# Exploring an antibody interface with a DUF3892 protein

The surface covered by this antibody combines several strands with neighbouring loops, including the largely hydrophobic tail of the target sequence. It belongs to a DUF3892 domain-containing protein from the Bacteroidota/Chlorobiota group.

Target: MAEYRISGVWKNSDGVITAYAFHTVTGPNKLTRAQKKTKAEAIATVELKGNHTITWLWNYKTSRFELGEKVTVVGTGNNKYLRSNPDNQLTDNLGHLINFDWIAP

Starting antibody Fv: VH: QVQLQQSAAELARPGASVKMSCKASGYNFIMYSMHWVKQRPGQGLEWIGYILALVDLIEYNQNFKDKTTLTADKSSSTAYMQLNSLTSEDSAVYYCARLNPRGALDYWGQGTLVTVSA VL: DIVLTQSPASLAVSLGQRATISCRASESLLKDGRIVLNWFQQTPGQPPKLLIYGASNLFSGVPARFSGSGSGTDFSLNIHPMEEDDTAMYFCQQAKRLPFTFGGGTKLEIK

Predicted structure:
């Protein structure tokens, strides 16, 4: 059983998320550095039984990260994707997270 | 004014380690990756790697993965590079440079000269 | 790794004339609709200075006599008119994928 945070994403020119920045929770208020996971790696991590993944949202006003929403895998086979927020909003694909394409290629 | 101020030149023996710094000012340090570049006379420019201090995301050129360690201190807006197990091949000028959202290394530090001699 | 081949290795140009430096990439430098080829100038004892980003965009504070062009794998830096202060090394660099790579450089001097 492991607990993760997702702090940001990489996107292609069509706005499709290609990778995710993962952190492993190692203790109270302790996270590992970001590890870039491909979409396939991220899906495998999130859907493993016993794992718990939450978005980690950068607040520009406070200059701090805040806990966000639970992340789940939706779809089957090659159509799987990561989603936050169970209400099926278009933003549920984690597109609202920091886009690292322009600051961390 | 964006400025990157690097630490002073280092003189070291083979087998030793050196740690150099790159202090950033004039922009939000944690929101831009800091890149490191090696330049030996007559051998051009080699990209070493970067760190994004926001989340400590680090990427290395595979040729430098076992040679270098990148770190950052958010509170002082300073990036660090440590070179280990020094040899004469490590004698070079080392630059830090900021990557902007357009994919360009737009501001560079003045360089830190490392000289490795027996 | 993406290989960047610059030519010529050395170039001498008379004051007021046009200098042209070429950079050829081992693959297309198009990434997500953007060309990610940059040009740098380096004078002795100084760090590289960004001149052109995205093949053709002039960086802030760079004189208009510098220009860049090209697409796909073939790129050029042009300097017209050539001035004494333009004596330097020039490097192209790609930011399409890691590791970032640089061309071997072109030494430009006054004829």
């Amino acid at each position: 059983m492991a607990e993760y945070r997702i702090s940001g994403v990489w996107k292609n020119s069509d706005g499709v998320i290609t990778a995710y920045a993962f952190h492993t929770v190692t203790g109270p208020n302790k996270l590992t550095r970001a590890q870039k996971k491909t979409k396939a790696e991220a899906i495998a991590t999130v859907e493993l039984k016993g794992n718990h993944t939450i978005t980690w949202l950068w607040n520009y006003k406070t200059s701090r990260f805040e806990l966000g929403e639970k992340v789940t895998v939706v779809g089957t086979g090659n159509n799987k994707y990561l989603r936050s927020n169970p209400d099926n909003q278009l933003t549920d694909n984690l597109g609202h997270l920091i886009n690292f394409d322009w600051i961390a290629p | 004014q964006v400025q990157l101020q690097q630490s002073a030149a280092e003189l070291a023996r083979p087998g030793a380690s050196v740690k150099m710094s790159c202090k950033a000012s004039g922009y939000n340090f944690i929101m831009y990756s800091m890149h490191w570049v090696k330049q030996r006379p007559g051998q051009g420019l080699e990209w070493i790697g970067y760190i994004l201090a926001l989340v400590d995301l680090i990427e290395y050129n595979q040729n430098f993965k076992d040679k270098t360690t990148l770190t950052a201190d958010k509170s002082s807006s300073t990036a660090y590079m440590q070179l280990n197990s020094l040899t004469s091949e490590d004698s070079a000028v080392y630059y830090c440079a900021r990557l902007n959202p357009r994919g360009a290394l737009d501001y560079w530090g003045q360089g830190t000269l490392v000289t490795v001699s027996a | 790794d993406i290989v960047l081949t610059q030519s010529p290795a050395s170039l001498a140009v008379s004051l007021g004339q046009r200098a042209t430096i070429s950079c050829r990439a081992s693959e297309s430098l198009l990434k997500d609709g953007r060309i990610v080829l940059n040009w740098f100038q380096q004078t002795p004892g100084q760090p590289p200075k960004l001149l052109i980003y995205g093949a053709s965009n002039l960086f802030s504070g760079v004189p208009a006599r510098f220009s860049g062009s090209g697409s796909g794998t073939d790129f050029s830096l042009n300097i017209h008119p050539m001035e004494e202060d333009d004596t330097a090394m020039y490097f192209c660099q790609q930011a399409k994928r890691l590791p970032f790579t640089f061309g071997g450089g072109t030494k430009l001097e006054i004829k």

Antibody residues are marked HC (heavy chain) or LC (light chain) and numbered sequentially along each chain; unmarked residues are the target's. Each mutant is built on and compared with the parent, the best design so far. All structures and outcomes here are computed predictions, with no laboratory measurement behind them.

## HC Leu99Phe/Pro101Arg and LC Asp32Asn

HC Leu99 rests on Pro105, HC Pro101 grazes Trp102, and LC Asp32 contacts Asn12 and hydrogen-bonds to the Ser13 backbone. What does replacing all three do?

Result: Predicted binding is stronger, and this mutant becomes the parent. The phenylalanine adds Trp102, the arginine lies against Ile103, and the asparagine bonds to the Lys11 backbone. This comparison cannot separate their contributions.

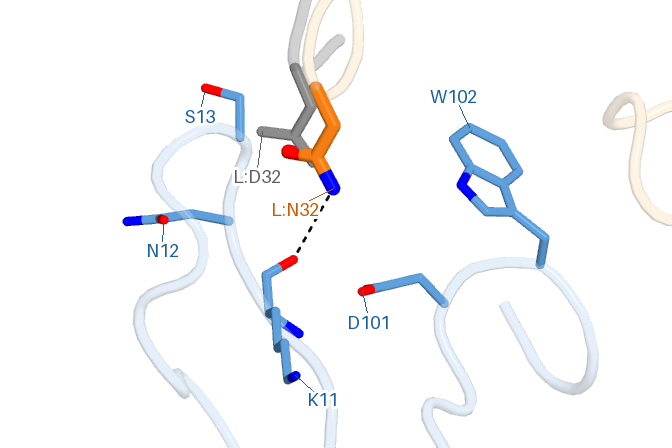
LC Asp32Asn near Lys11, Asn12 and Ser13, with the old side chain gray, the new one orange and target residues blue. In every panel, a dashed line is a polar contact in that particular model; a bond that most other predictions lack is treated as absent in the text.

## LC Arg34Met

LC Arg34, in CDR-L1, leans on Trp102. Can methionine do the same job?

Result: The replacement is predicted to impair binding and is dropped. Methionine still touches Trp102, so the loss may involve arginine's charge, which can interact favorably with aromatic rings.

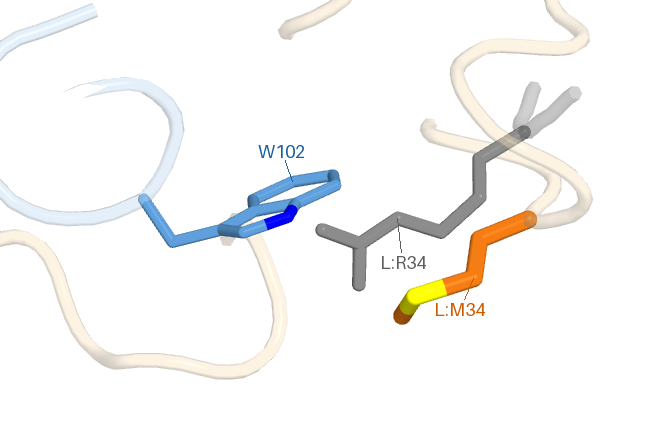
LC Arg34Met beside Trp102.

## HC Leu54Phe

In CDR-H2, HC Leu54 nestles against Trp58 and Phe65. How does another aromatic ring fare here?

Result: Predicted binding is much weaker, so leucine stays. Phenylalanine also reaches Ile98 and Phe100, but its rigid bulk may fit poorly despite the added contacts.

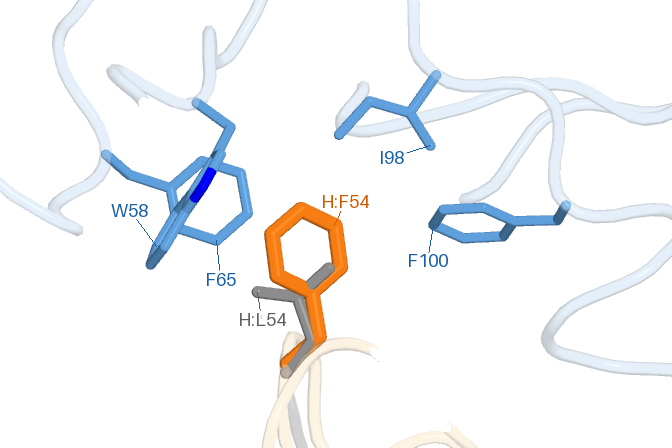
HC Leu54Phe among Trp58, Phe65, Ile98 and Phe100.

## HC Ser33Thr

HC Ser33, in CDR-H1, hydrogen-bonds to the Ile103 backbone. Does threonine's extra methyl group matter?

Result: The replacement is predicted to be beneficial and joins the parent. Threonine keeps a bond to Ile103 and meets Ala104, plausibly filling a small gap, although HC Leu52 loses Ala104 and HC Phe99 loses Trp102.

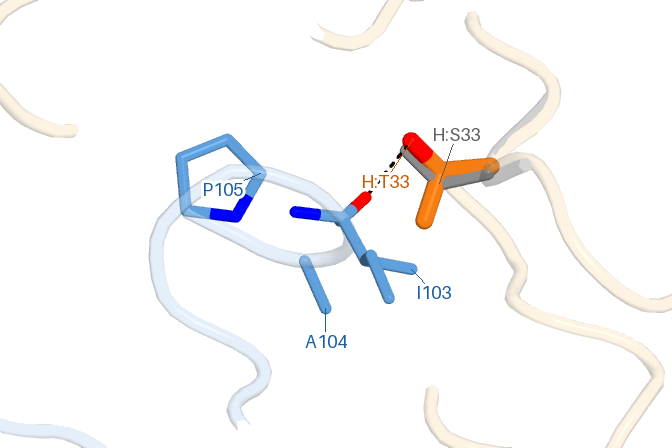
HC Ser33Thr alongside Ile103, Ala104 and Pro105.

## LC Lys31Arg

LC Lys31 lies against Trp102. What happens with a differently shaped positive side chain?

Result: This mutant is predicted to bind more tightly and becomes the parent. Arginine keeps Trp102 and engages Asp101 through a salt bridge and a bond to its backbone, which likely explains the gain. LC Asn32 also bonds to Asp101 in place of Ser13, and HC Leu54 gains Phe100.

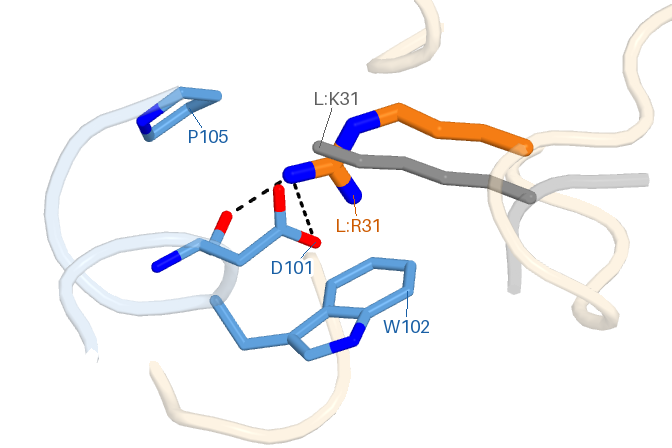
LC Lys31Arg with Asp101, Trp102 and Pro105.

## LC Phe100Met

The ring of LC Phe100, in CDR-L3, sits against Pro105. How does flexible methionine compare?

Result: The change is predicted to be neutral, and the parent stands. Methionine only brushes Pro105, suggesting that close contact from this position is dispensable.

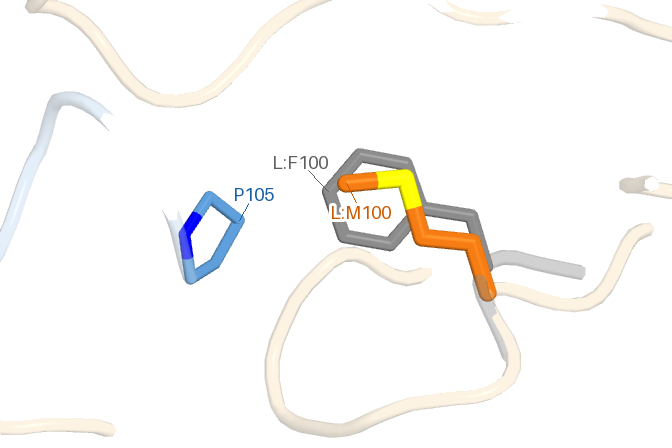
LC Phe100Met next to Pro105.

## LC Arg31Leu

LC Arg31 holds both Asp101 and Trp102. What if it becomes purely hydrophobic?

Result: Predicted binding is weaker, so arginine remains. Leucine keeps Trp102 but cannot bond to Asp101, and LC Asn32 loses its bond there too. Those polar interactions appear to matter.

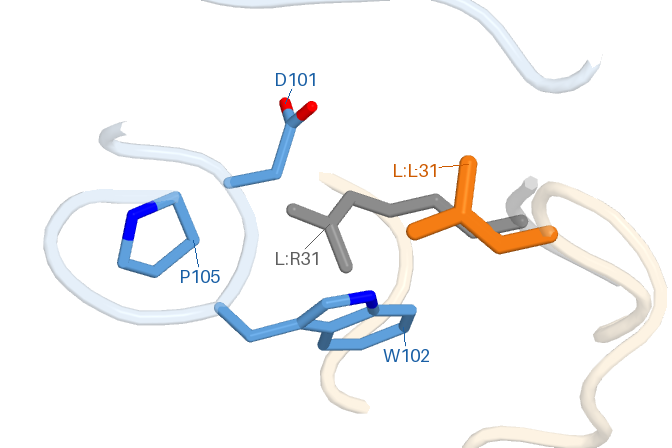
LC Arg31Leu near Asp101 and Trp102.

## HC Phe99Leu

HC Phe99, in CDR-H3, contacts Pro105. What does restoring the original leucine do?

Result: Predicted binding is about the same, and phenylalanine is retained. Leucine also reaches Pro105, so the ring seems unnecessary.

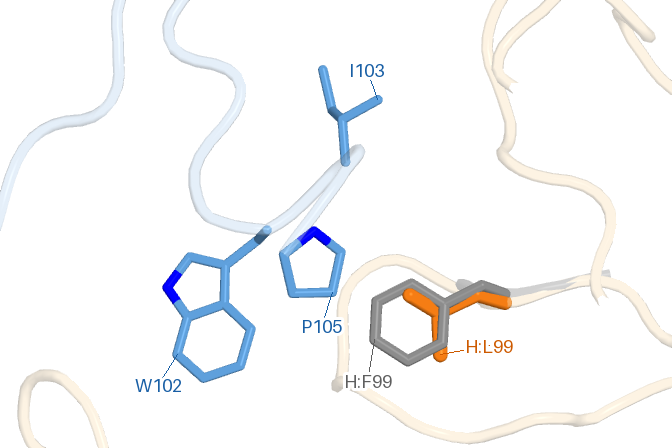
HC Phe99Leu with Trp102, Ile103 and Pro105.

## HC Tyr50Leu

HC Tyr50 presses against Ala104 and Pro105 and hydrogen-bonds to their backbone. Can leucine substitute?

Result: The mutant is predicted to bind far more weakly and is set aside. Leucine makes no lasting target contact, and LC Arg31 and LC Val36 lose Trp102. Tyrosine probably helps position the tail.

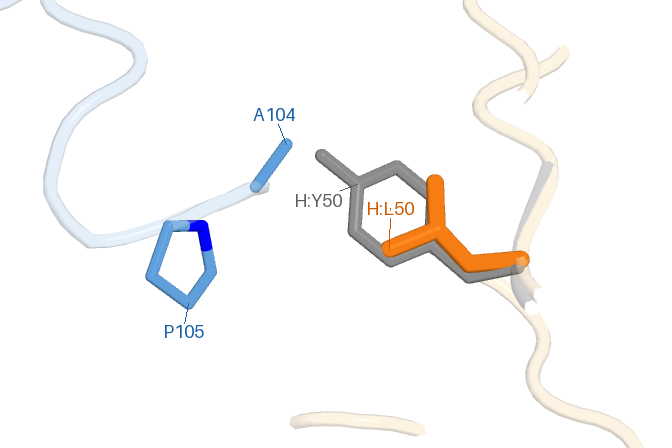
HC Tyr50Leu beside Ala104 and Pro105.

## HC Thr33Ser/Leu57Phe and LC Asn32Ser

HC Thr33 meets Ile103 and Ala104, HC Leu57 meets Trp10 and Ala34, and LC Asn32 meets Asn12 and Asp101. What comes of shrinking two side chains and enlarging one?

Result: The combination is predicted to be neutral and is not adopted. Phenylalanine adds Lys36 and Ala104, while the serines make fewer contacts and LC Arg31 loses its salt bridge. Gains and losses may cancel.

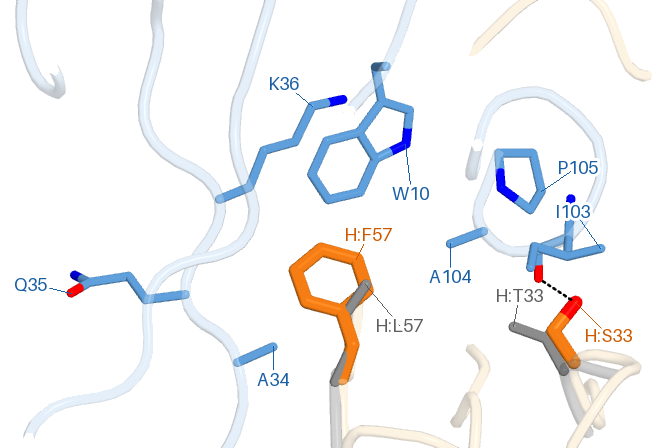
HC Thr33Ser/Leu57Phe near Trp10, Ala34, Lys36, Ile103 and Ala104.

## HC Arg101Pro

HC Arg101 rests on Ile103. Does returning to proline make a difference?

Result: Predicted binding hardly changes, and the parent keeps arginine. Proline touches Trp102 and Ile103, so a charge seems optional. With both CDR-H3 reversions individually neutral, LC Asp32Asn may explain the first mutant's gain, though it has not been tested alone.

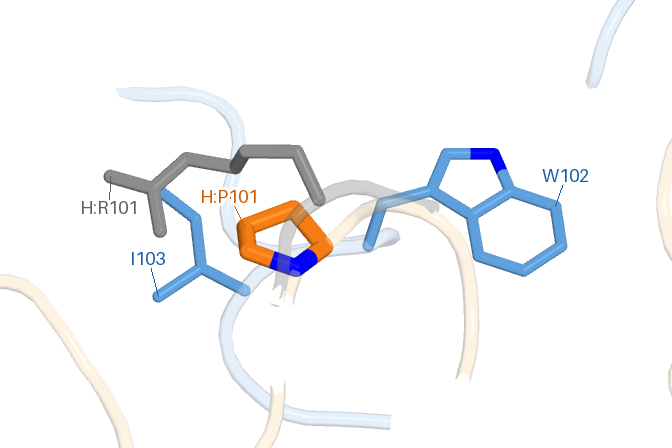
HC Arg101Pro next to Trp102 and Ile103.

## HC Phe99Tyr and LC Asn32Lys/Leu98Val

HC Phe99 and LC Leu98 both touch Pro105, while LC Asn32 contacts Asn12 and bonds to Asp101. How do these replacements combine?

Result: Predicted binding is similar, leaving the parent in place. Tyrosine adds Trp102 and Ile103, while valine scarcely reaches Pro105. Lysine forms a salt bridge to Asp101 as LC Arg31 loses its own, perhaps an even trade.

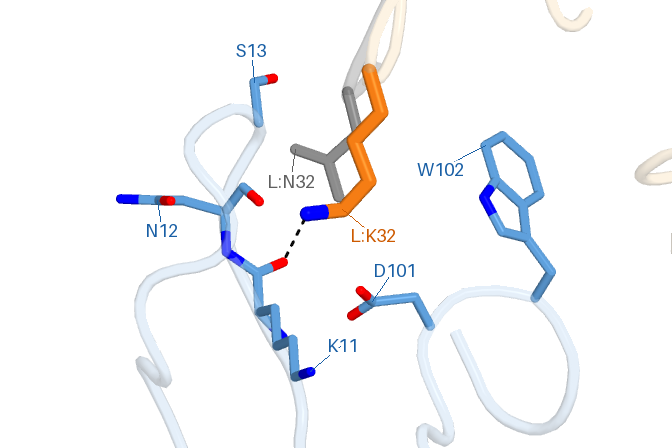
LC Asn32Lys near Lys11, Asn12 and Asp101.

## HC Leu52Met and LC Arg31Trp/Asn32Gln

HC Leu52 sits against Phe100 and Ile103, and LC Arg31 and LC Asn32 both bond to Asp101. What follows when all three change?

Result: The set is predicted to be strongly deleterious and is discarded. Methionine keeps the same partners and glutamine gains hydrogen bonds, but tryptophan cannot form the salt bridge. HC Leu54 and HC Val55 also lose Phe100. These losses may contribute, though no single replacement can be blamed.

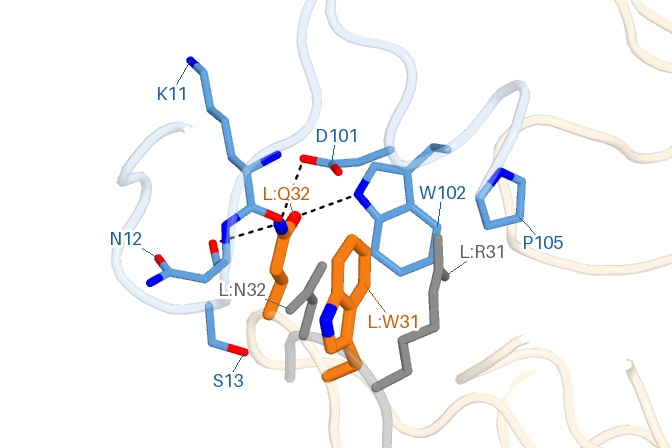
LC Arg31Trp/Asn32Gln among Lys11, Asn12, Ser13, Asp101 and Trp102.

## HC Tyr50Val

HC Tyr50 grips Ala104 and Pro105. How does a small, branched side chain behave here?

Result: Valine is predicted to impair binding severely, so tyrosine stays. Like leucine, it has no stable target contact, probably because it lacks tyrosine's reach and hydroxyl.

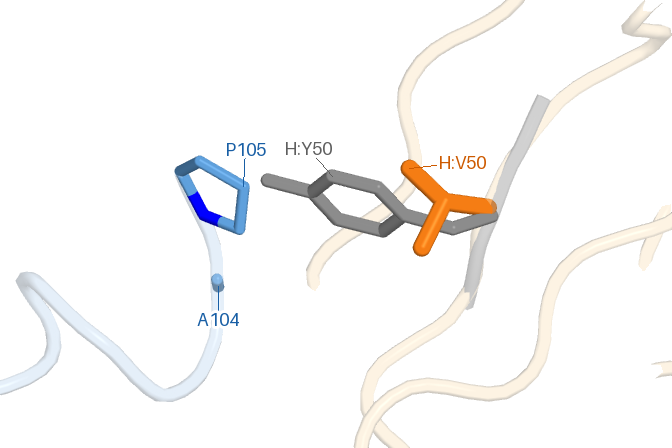
HC Tyr50Val with Ala104 and Pro105.

## HC Met31Leu/Leu54Asp/Val55Met

HC Met31 touches Tyr60, and HC Leu54 touches Trp58, Phe65 and Phe100. HC Val55 fits among His23, Ala34, Phe65 and Phe100, with a backbone bond to Ala34. How does this patch respond to new partners?

Result: Predicted binding is far weaker, and the parent is kept. No reliable bound arrangement emerges, so contacts cannot explain why. Placing charged aspartate among aromatic rings is one plausible cause.

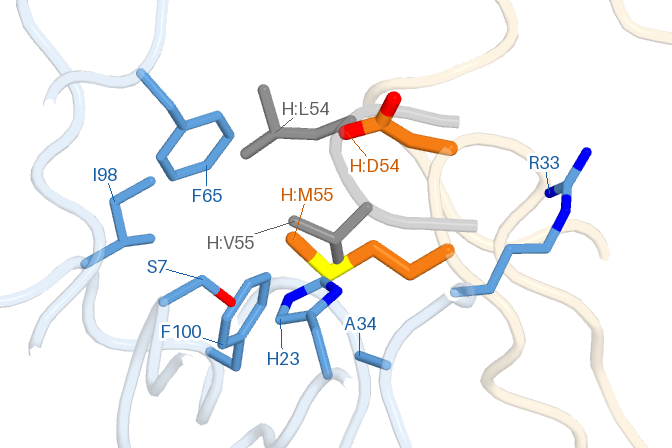
HC Leu54Asp/Val55Met near His23, Ala34, Phe65 and Phe100.

## HC Asp56Phe

HC Asp56 lies against Arg33. What does trading its charge for a ring do?

Result: The replacement is predicted to be neutral and is not carried forward. Phenylalanine also contacts Arg33, suggesting that the negative charge is not essential.

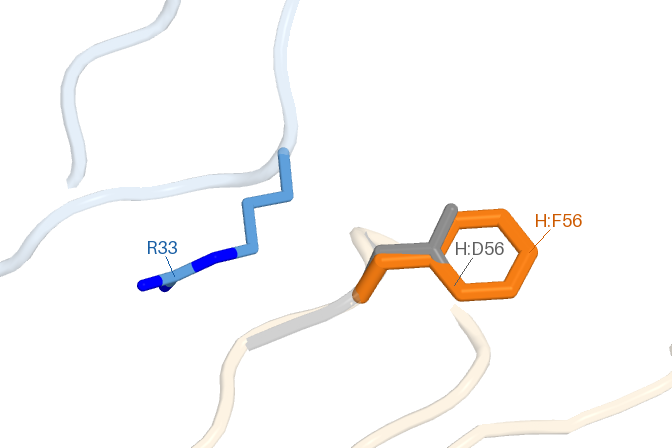
HC Asp56Phe beside Arg33.

## HC Leu57Val

HC Leu57 contacts Trp10 and Ala34. Does one carbon fewer matter?

Result: The mutant is predicted to bind much more weakly, and leucine remains. Valine only skims Trp10, Ala34 and Ala104, so it is probably too short to fill this space.

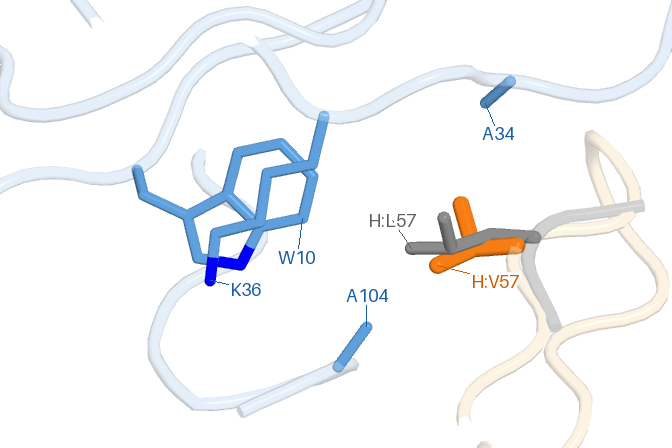
HC Leu57Val near Trp10, Ala34 and Ala104.

## What this target wants from a binder

The best design carries HC Ser33Thr/Leu99Phe/Pro101Arg and LC Lys31Arg/Asp32Asn. Its interface is modelled with confidence, and its predicted binding is much stronger than the starting antibody's.

Final sequence: VH: QVQLQQSAAELARPGASVKMSCKASGYNFIMYTMHWVKQRPGQGLEWIGYILALVDLIEYNQNFKDKTTLTADKSSSTAYMQLNSLTSEDSAVYYCARFNRRGALDYWGQGTLVTVSA VL: DIVLTQSPASLAVSLGQRATISCRASESLLRNGRIVLNWFQQTPGQPPKLLIYGASNLFSGVPARFSGSGSGTDFSLNIHPMEEDDTAMYFCQQAKRLPFTFGGGTKLEIK

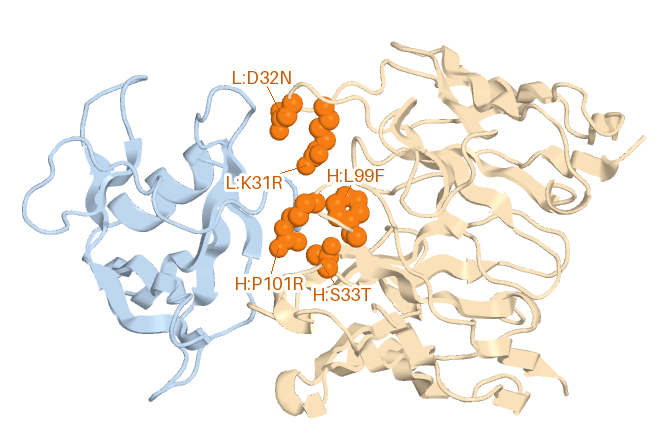
The final complex, with the target pale blue, the antibody pale orange and side chains that differ from the start as orange spheres.

The predictions favor gripping the target's tail with both chains. Tyrosine at HC 50 and threonine at HC 33 combine close packing with hydrogen bonds to the backbone from Ile103 to Pro105. Arginine is preferred at LC 31, facing Asp101 and Trp102, and at LC 34, against Trp102. Asparagine at LC 32 adds a bond to Asp101, although serine and lysine appear there in neutral combinations.

On the neighbouring strands, the predictions favor hydrophobic CDR-H2 side chains of matching size: leucine at HC 54 against Trp58 and Phe65, and at least leucine's reach at HC 57 against Trp10. HC Val55 makes broad contact here but is never varied alone. HC 56, HC 99, HC 101 and LC 100 tolerate the alternatives tried.

The changes to avoid, by these predictions, are aliphatic residues at HC 50, hydrophobic substitutes for the CDR-L1 arginines, a shorter side chain at HC 57, and phenylalanine or, less certainly, aspartate at HC 54.